Client: Here are the two sequences.

The target, an MmcQ-like protein from Actinomycetota: MDADALIDYCLAKPGAYLDYPFGVDVAVVKVKAPTQSSGRIFAQVALIGGVPSATLSCDPATAVTYRQLYPGVVVRGYHCPPVQQPYFNTLPLAGDVPDDDIIELADIAYDVVVAKLPKYRQRELAEATGGTASTRP

The starting nanobody: EVQLVESGGGLVQPGGSLRLSCAASGRTDSISLMGWFRQAPGQEREFVALIRLKVGITDYSDSAKGRFTISRDNAKNTVYLQMNSLKPEDTGVYFCAARERRSIRFDYWGQGTQVTVSS

Here is the predicted structure of the unmutated complex.
């Protein structure tokens, strides 16, 4: 899957925005409700060893499932502190993982992060998509 | 290749306004994203604002939101940064940056334009 296409897919989600909190070389997609001052990271895209790669938030059980499905390809979060690594997967965007699985992991990443918000903020995000939601470009 | 040329920097008092311009030339049909970064002395480059050229959607850093507006000239490969309510902490060199389709890095950078906010 094209790295630019994954970034655009993530940015189409309600409340998603692009940031570079770790410098110019790591594109970070965050989500926030309209009333928040700052958001939470759900996706990161960077070159790892010269390979376009994504780091996506995930629940630990699903994260392990995908690492077992794609052994040596889907790994624990590369850019994360060791305590956070089980809650992230890092994967190449070089065709080793099918696009449908990458999209599913991106959807899970968004949903996991949004689910940690207070419910009134989750409702704000749902209302922001009430007439114009799109999950596919 | 793509060349980026910034203009519009200068000296301004706190609370003042400046408008920066970035003209893109060369093989600009491959550019998907343009934006602004800034760098104060002794600090790393900091994200300010970007515009996704295909869809016209803009994104801002927390420090820029509400005070700065990025826009694009529809007929030209030029982006603008309107900076209002300027503060001394906005002082720095402002760089225009551009990213190609299918890239994940900003491949093209201007030489920068100095913005100084002081009384």
């Amino acid at each position: 899957m094209d790295a630019d296409a994954l970034i655009d897919y993530c940015l189409a989600k309600p409340g998603a925005y692009l940031d570079y909190p770790f410098g110019v070389d790591v594109a970070v997609v965050k989500v926030k409700a309209p009333t928040q001052s700052s958001g939470r990271i759900f996706a990161q895209v960077a070159l790892i060893g010269g390979v376009p790669s994504a780091t996506l938030s995930c629940d630990p059980a699903t994260a392990v499932t995908y690492r077992q499905l794609y052994p040596g390809v889907v790994v624990r979060g590369y850019h994360c502190p060791p305590v956070q690594q089980p809650y992230f997967n890092t994967l190449p965007l070089a065709g080793d993982v099918p696009d449908d699985d990458i999209i599913e992991l991106a959807d899970i990443a968004y949903d996991v992060v949004v689910a940690k918000l207070p419910k009134y903020r989750q409702r704000e995000l749902a209302e922001a998509t009430g007439g114009t939601a799109s999950t596919r470009p | 290749e793509v060349q980026l040329v910034e203009s519009g920097g200068g000296l301004v008092q706190p609370g003042g306004s400046l408008r920066l311009s970035c003209a893109a030339s060369g093989r600009t049909d491959s550019i998907s994203l343009m934006g602004w970064f800034r760098q104060a002395p002794g600090q790393e480059r900091e994200f300010v604002a970007l515009i996704r050229l295909k869809v016209g959607i803009t994104d801002y850093s927390d420090s820029a939101k509400g005070r700065f507006t990025i826009s694009r000239d529809n007929a030209k490969n030029t982006v603008y940064l309107q900076m209002n309510s300027l503060k001394p902490e906005d002082t720095g060199v402002y760089f225009c940056a551009a990213r190609e389709r299918r890239s994940i890095r900003f491949d093209y950078w201007g030489q920068g334009t100095q913005v100084t906010v002081s009384s």

What is the site like?

Consultant: The target offers a strand carrying Tyr17 and Leu18, loop residues Tyr20 and Val24, a hydrophobic patch at Ala46, Leu47 and Pro52, and an acidic stretch with Asp2, Asp4 and Asp8. Numbering runs sequentially along each chain, with no antibody scheme. Every structure and binding effect here is computed, not measured.

Client: Take the starting design as the reference. Does editing the binder's isoleucine 104 to asparagine cost us any binding?

Consultant: Yes, binding is predicted to fall. Ile104, in CDR3, rests against the target's Ala3, Val45, Ala46, Leu47 and Pro52. With asparagine, no reliable pose emerges, probably because a polar amide suits that greasy patch poorly.

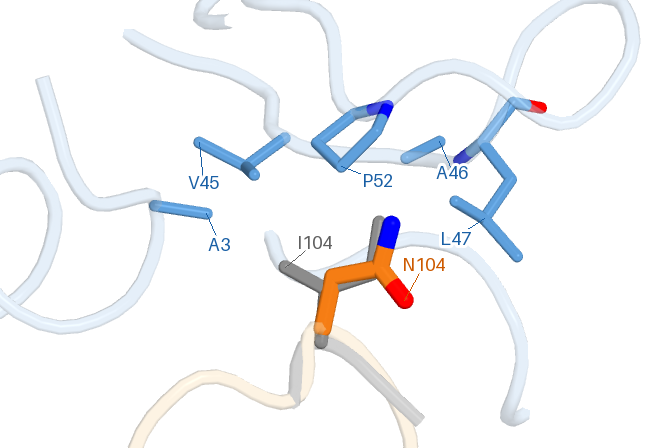
Isoleucine 104 to asparagine, overlaid on the earlier pose near Ala46, Leu47 and Pro52, with the old side chain gray, the new orange and target residues blue. The close-ups each come from a single predicted structure, whose polar contacts are dashed; the discussion ignores those that don't recur across predictions.

Client: So if I introduce serine 32 to tyrosine and arginine 102 to lysine, does binding go down?

Consultant: No, the prediction goes up, and this candidate becomes the reference. In CDR1, Ser32 has no steady contact, whereas Tyr32 lies against the target's Asp4 and Asp8 and hydrogen-bonds to Asp8. In CDR3, Arg102 only grazes the target, while Lys102 forms a salt bridge with Asp2 and a backbone hydrogen bond to Asp4. Either edit could be responsible.

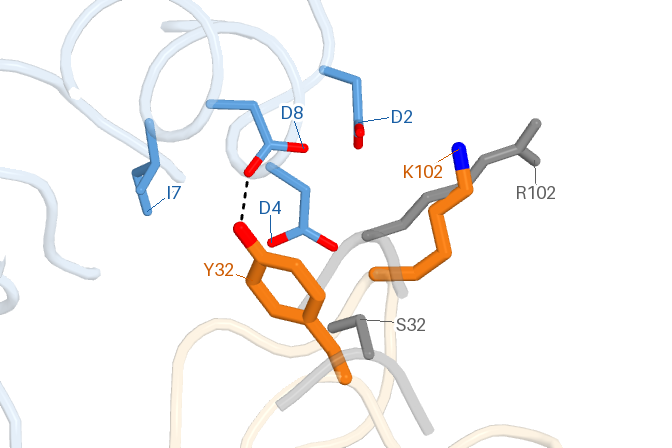
Serine 32 to tyrosine and arginine 102 to lysine, beside the target's Asp2, Asp4 and Asp8.

Client: Is binding enhanced by aspartate 59 to asparagine with arginine 99 to lysine?

Consultant: No, it is predicted to be greatly diminished, with no dependable pose. In the reference, CDR2's Asp59 touches the target's Leu18 and hydrogen-bonds to its backbone, and CDR3's Arg99 pairs with the target's Asp4. This candidate cannot separate the two edits.

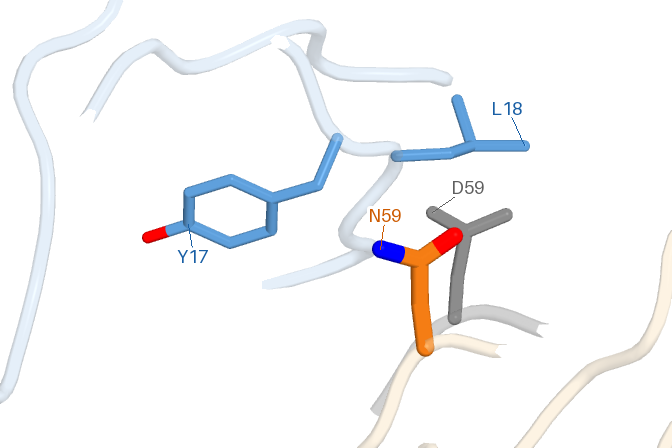
Aspartate 59 to asparagine, near the target's Tyr17 and Leu18.

Client: Where does arginine 99 to lysine with isoleucine 104 to valine stand?

Consultant: Ahead of the reference in the predictions, so both edits carry forward. Val104 still covers the target's Ala46, Leu47 and Pro52. Lys99 gives up the Asp4 salt bridge, while the binder's Lys102 settles against Asp2. That bridge looks dispensable, which casts suspicion on Asn59 in the previous candidate.

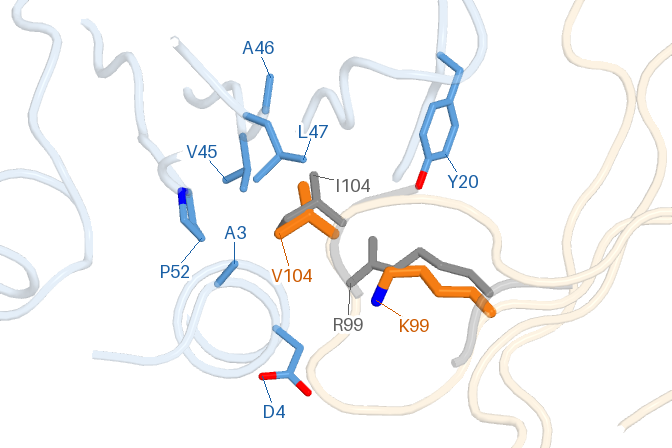
Arginine 99 to lysine and isoleucine 104 to valine, with the target's Asp4, Ala46, Leu47 and Pro52.

Client: Gain, loss or no change from aspartate 59 to isoleucine with valine 104 to tryptophan?

Consultant: A large predicted loss, without a credible pose. Isoleucine's side chain cannot hydrogen-bond to the target's Leu18 backbone, and tryptophan may be too bulky for the patch valine covers.

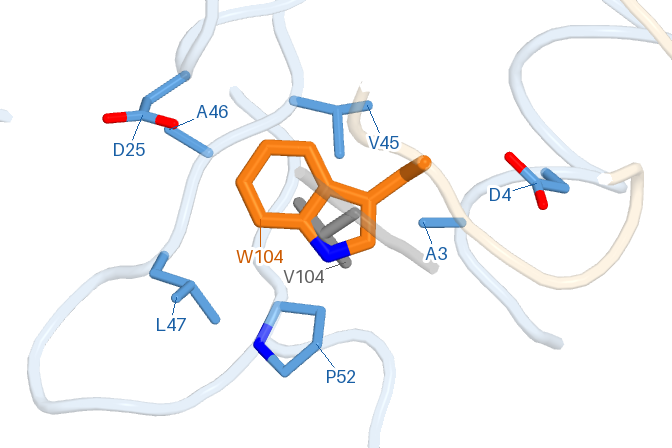
Valine 104 to tryptophan, by the target's Ala46, Leu47 and Pro52.

Client: Do arginine 52 to proline and arginine 105 to serine cost us anything?

Consultant: Yes, heavily, according to the model, which cannot place the binder reliably. CDR2's Arg52 leans on the target's Leu11, and CDR3's Arg105 touches Leu47 and pairs with Asp25. Both replacements lack that reach, and proline may distort CDR2.

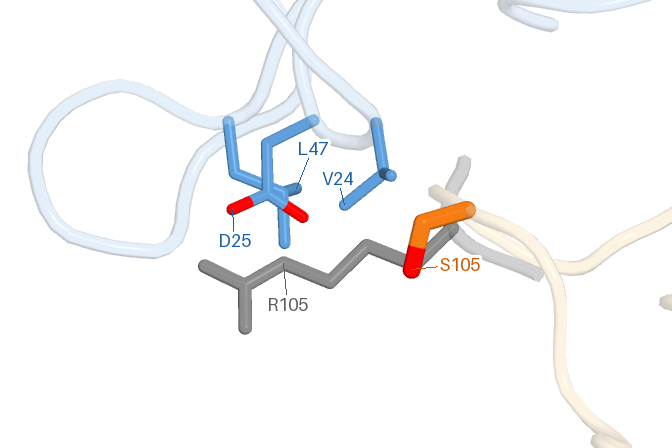
Arginine 105 to serine, overlaid on the earlier pose near the target's Asp25 and Leu47.

Client: So if I introduce leucine 53 to tryptophan, does binding drop?

Consultant: No, predicted binding rises sharply, making this the reference. Neither residue at this CDR2 position holds a steady target contact. Elsewhere, the binder's Lys99 gains a hydrogen bond to the target's Tyr20. Tryptophan may help shape the loops, but the contacts don't explain so large a gain.

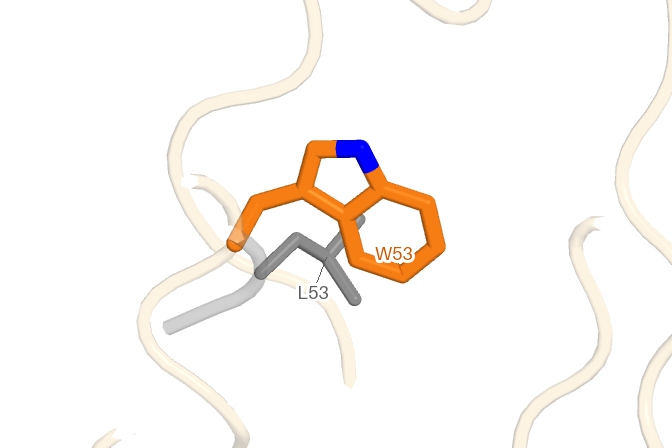
Leucine 53 to tryptophan, with no target residue close enough to draw.

Client: Is binding enhanced by leucine 33 to serine with phenylalanine 106 to tyrosine?

Consultant: No, it is expected to be much weaker. CDR1's Leu33 touches the target's Leu18, and serine loses that contact. CDR3's Tyr106 still meets the target's Tyr20, but the binder's Phe37 and Lys99 let go of that ring, Lys99 pairing with Asp4 instead. Thinner hydrophobic packing is a plausible cause.

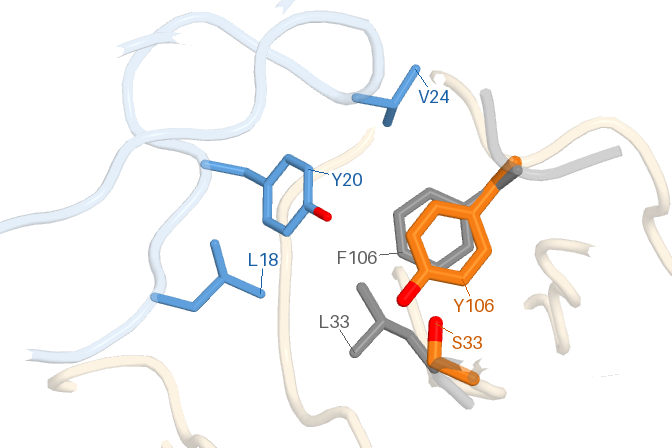
Leucine 33 to serine and phenylalanine 106 to tyrosine, near the target's Leu18 and Tyr20.

Client: Where does tyrosine 32 to tryptophan with phenylalanine 106 to isoleucine stand?

Consultant: Far behind the reference, as modelled. Trp32 reaches the target's Ile7 but loses the hydrogen bond to Asp8, and Ile106 merely brushes Tyr20. The binder's Leu33 and Leu50 also leave the target's Leu18, so the damage seems to spread.

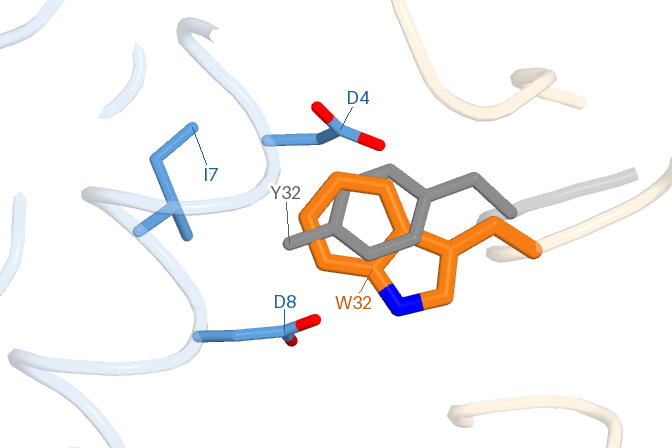
Tyrosine 32 to tryptophan, against the target's Asp4, Ile7 and Asp8.

Client: Gain, loss or no change from leucine 50 to methionine with arginine 52 to lysine?

Consultant: A steep computed loss, with no trustworthy pose. CDR2's Leu50 sits against the target's Leu18 and Tyr20, and Arg52 against Leu11. Both edits preserve the general chemistry, so exact shape may matter at one position or both.

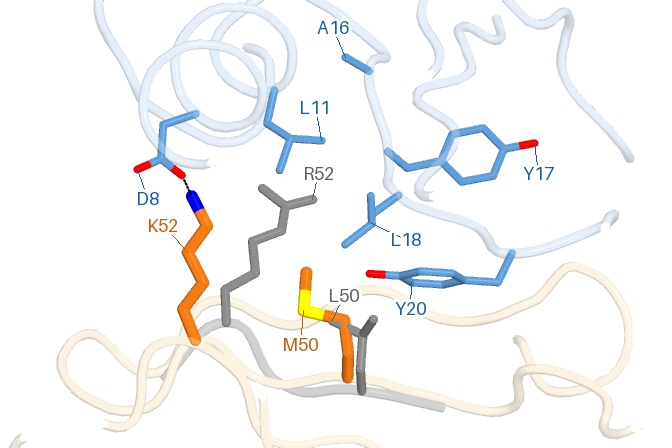
Leucine 50 to methionine and arginine 52 to lysine, near the target's Leu11, Leu18 and Tyr20.

Client: Does lysine 99 to glutamate cost us anything?

Consultant: No, predicted binding roughly holds, and the reference stays. Glu99 loses the hydrogen bond to the target's Tyr20 and puts a negative charge near Asp4. Such tolerance suggests that position 99 contributes little, and that this bond hardly explains the gain with Trp53.

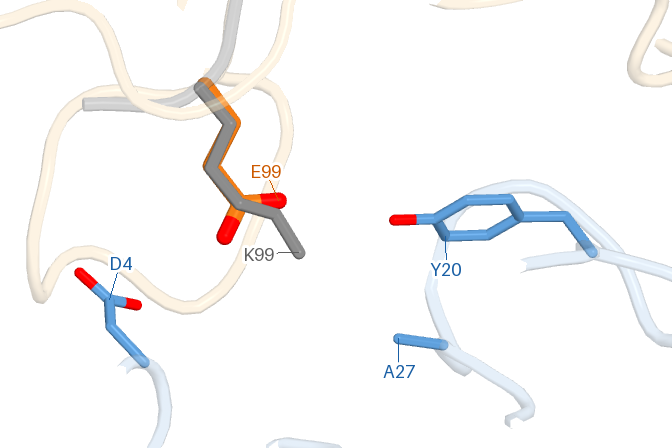
Lysine 99 to glutamate, near the target's Asp4 and Tyr20.

Client: So if I introduce aspartate 59 to phenylalanine and valine 104 to glutamate, does binding go down?

Consultant: Yes, the prediction plunges, and no convincing pose remains. Phenylalanine cannot supply aspartate's hydrogen bond to the target's Leu18, and glutamate brings a charge to the hydrophobic patch. Either could suffice.

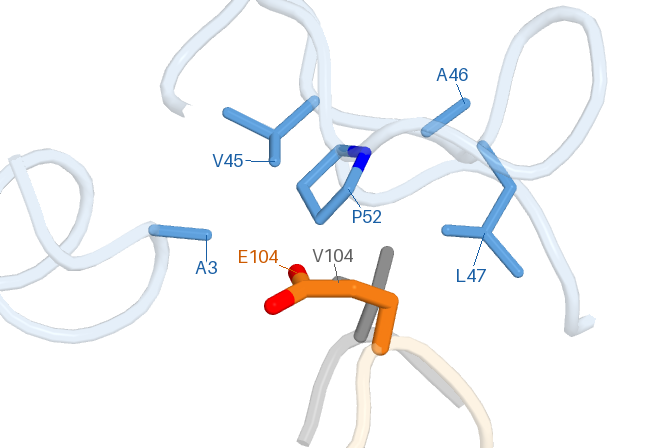
Valine 104 to glutamate, by the target's Ala46, Leu47 and Pro52.

Client: Is binding enhanced by leucine 33 to arginine with phenylalanine 106 to proline?

Consultant: No, it is greatly diminished in the model, and the pose shifts. Arg33 trades the target's Leu18 for salt bridges with Asp4 and Asp8, while Pro106 leaves Tyr20 and only skims Val24. The binder's Leu50 and Asp59 lose their packing and hydrogen bond, respectively, at Leu18. New charge pairs apparently cannot make up for those losses.

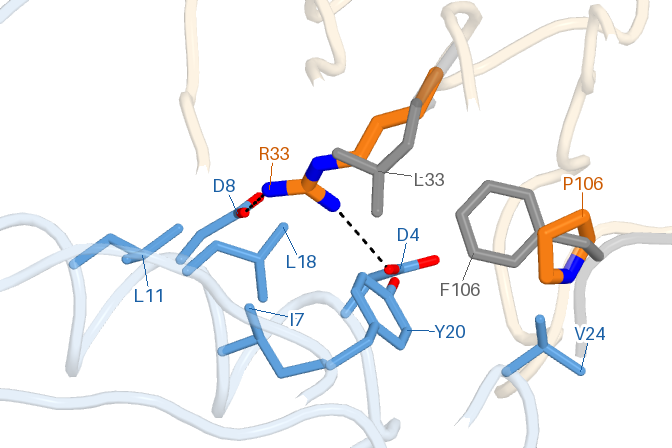
Leucine 33 to arginine and phenylalanine 106 to proline, with the target's Asp4, Asp8, Leu18 and Tyr20.

Client: Where does leucine 33 to aspartate with aspartate 59 to glutamate stand?

Consultant: Far behind the reference, by prediction. Glu59 keeps the bond to the target's Leu18 backbone and adds packing on Tyr17 and a salt bridge with Arg136. Asp33 loses Leu18, making it the likelier culprit, though it isn't tested alone.

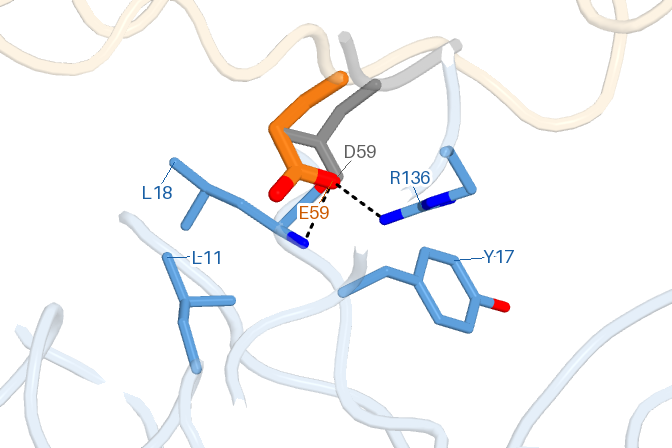
Aspartate 59 to glutamate, with the target's Tyr17, Leu18 and Arg136.

Client: Gain, loss or no change from aspartate 59 to glutamate with valine 104 to methionine?

Consultant: A predicted loss. Glu59 again keeps the backbone bond, and Met104 covers the hydrophobic patch plus the target's Ala3. However, the binder's Phe37 and Lys99 lose Tyr20, and its Lys65 loses a hydrogen bond to Ser37. The longer side chains may nudge the binder out of place.

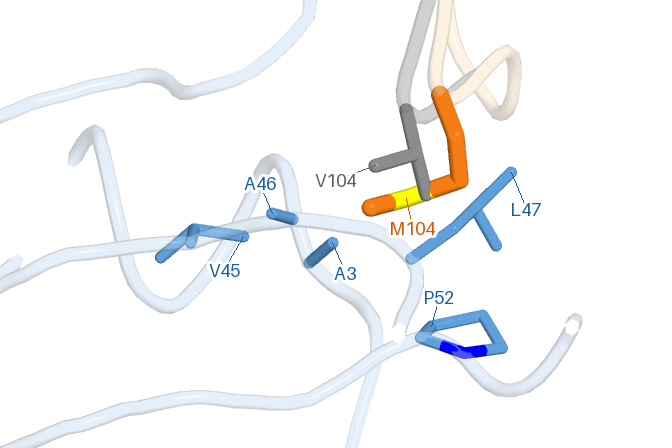
Valine 104 to methionine, against the target's Ala3, Ala46, Leu47 and Pro52.

Client: Do arginine 52 to valine and arginine 105 to tyrosine cost us anything?

Consultant: Yes, a great deal of predicted binding, and the pose becomes uncertain. The reference's arginines lie against the target's Leu11 and Leu47, and a short branch or rigid ring may not reproduce that fit.

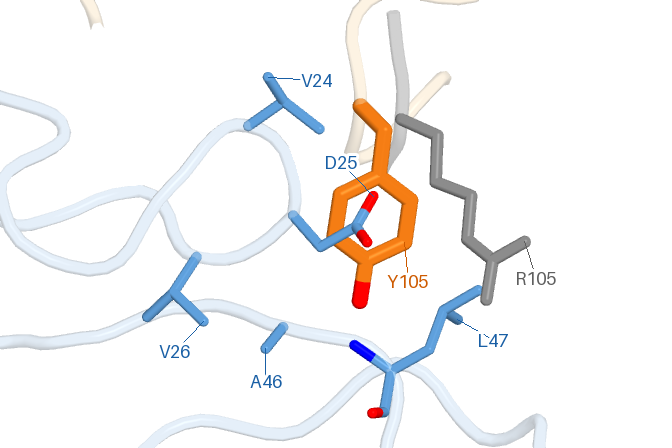
Arginine 105 to tyrosine, overlaid on the earlier pose near the target's Asp25 and Leu47.

Client: Which design comes out best overall?

Consultant: The one carrying Tyr32, Trp53, Lys99, Lys102 and Val104. It is predicted to bind far better than the start, with a confidently modelled interface.

Its sequence: EVQLVESGGGLVQPGGSLRLSCAASGRTDSIYLMGWFRQAPGQEREFVALIRWKVGITDYSDSAKGRFTISRDNAKNTVYLQMNSLKPEDTGVYFCAAKERKSVRFDYWGQGTQVTVSS

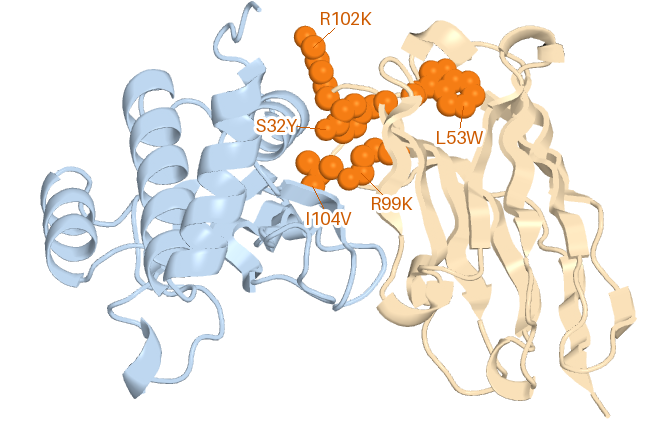
The final complex, with the target pale blue, the binder pale orange and side chains that differ from the start as orange spheres.

Client: What does this target want from a binder?

Consultant: The predictions favor hydrophobic cover for the target's Leu18, Tyr20 and Val24, supplied by the binder's Leu33, Leu50 and Phe106 and framework residues Phe37, Phe47 and Trp109. They favor aspartate at binder position 59 for the Leu18 backbone, and compact, branched valine or isoleucine at 104 for the Ala46, Leu47 and Pro52 patch.

The acidic stretch appears to suit the binder's Tyr32 and Lys102 together. Tryptophan is favored at 53 despite lacking steady contact, and arginines at 52 and 105 are best kept, while 99 tolerates either charge.

The predictions discourage polar or bulky residues at 104, polar ones at 33, and trading hydrophobic packing for salt bridges. Most of these preferences come from paired edits, so single positions remain uncertain.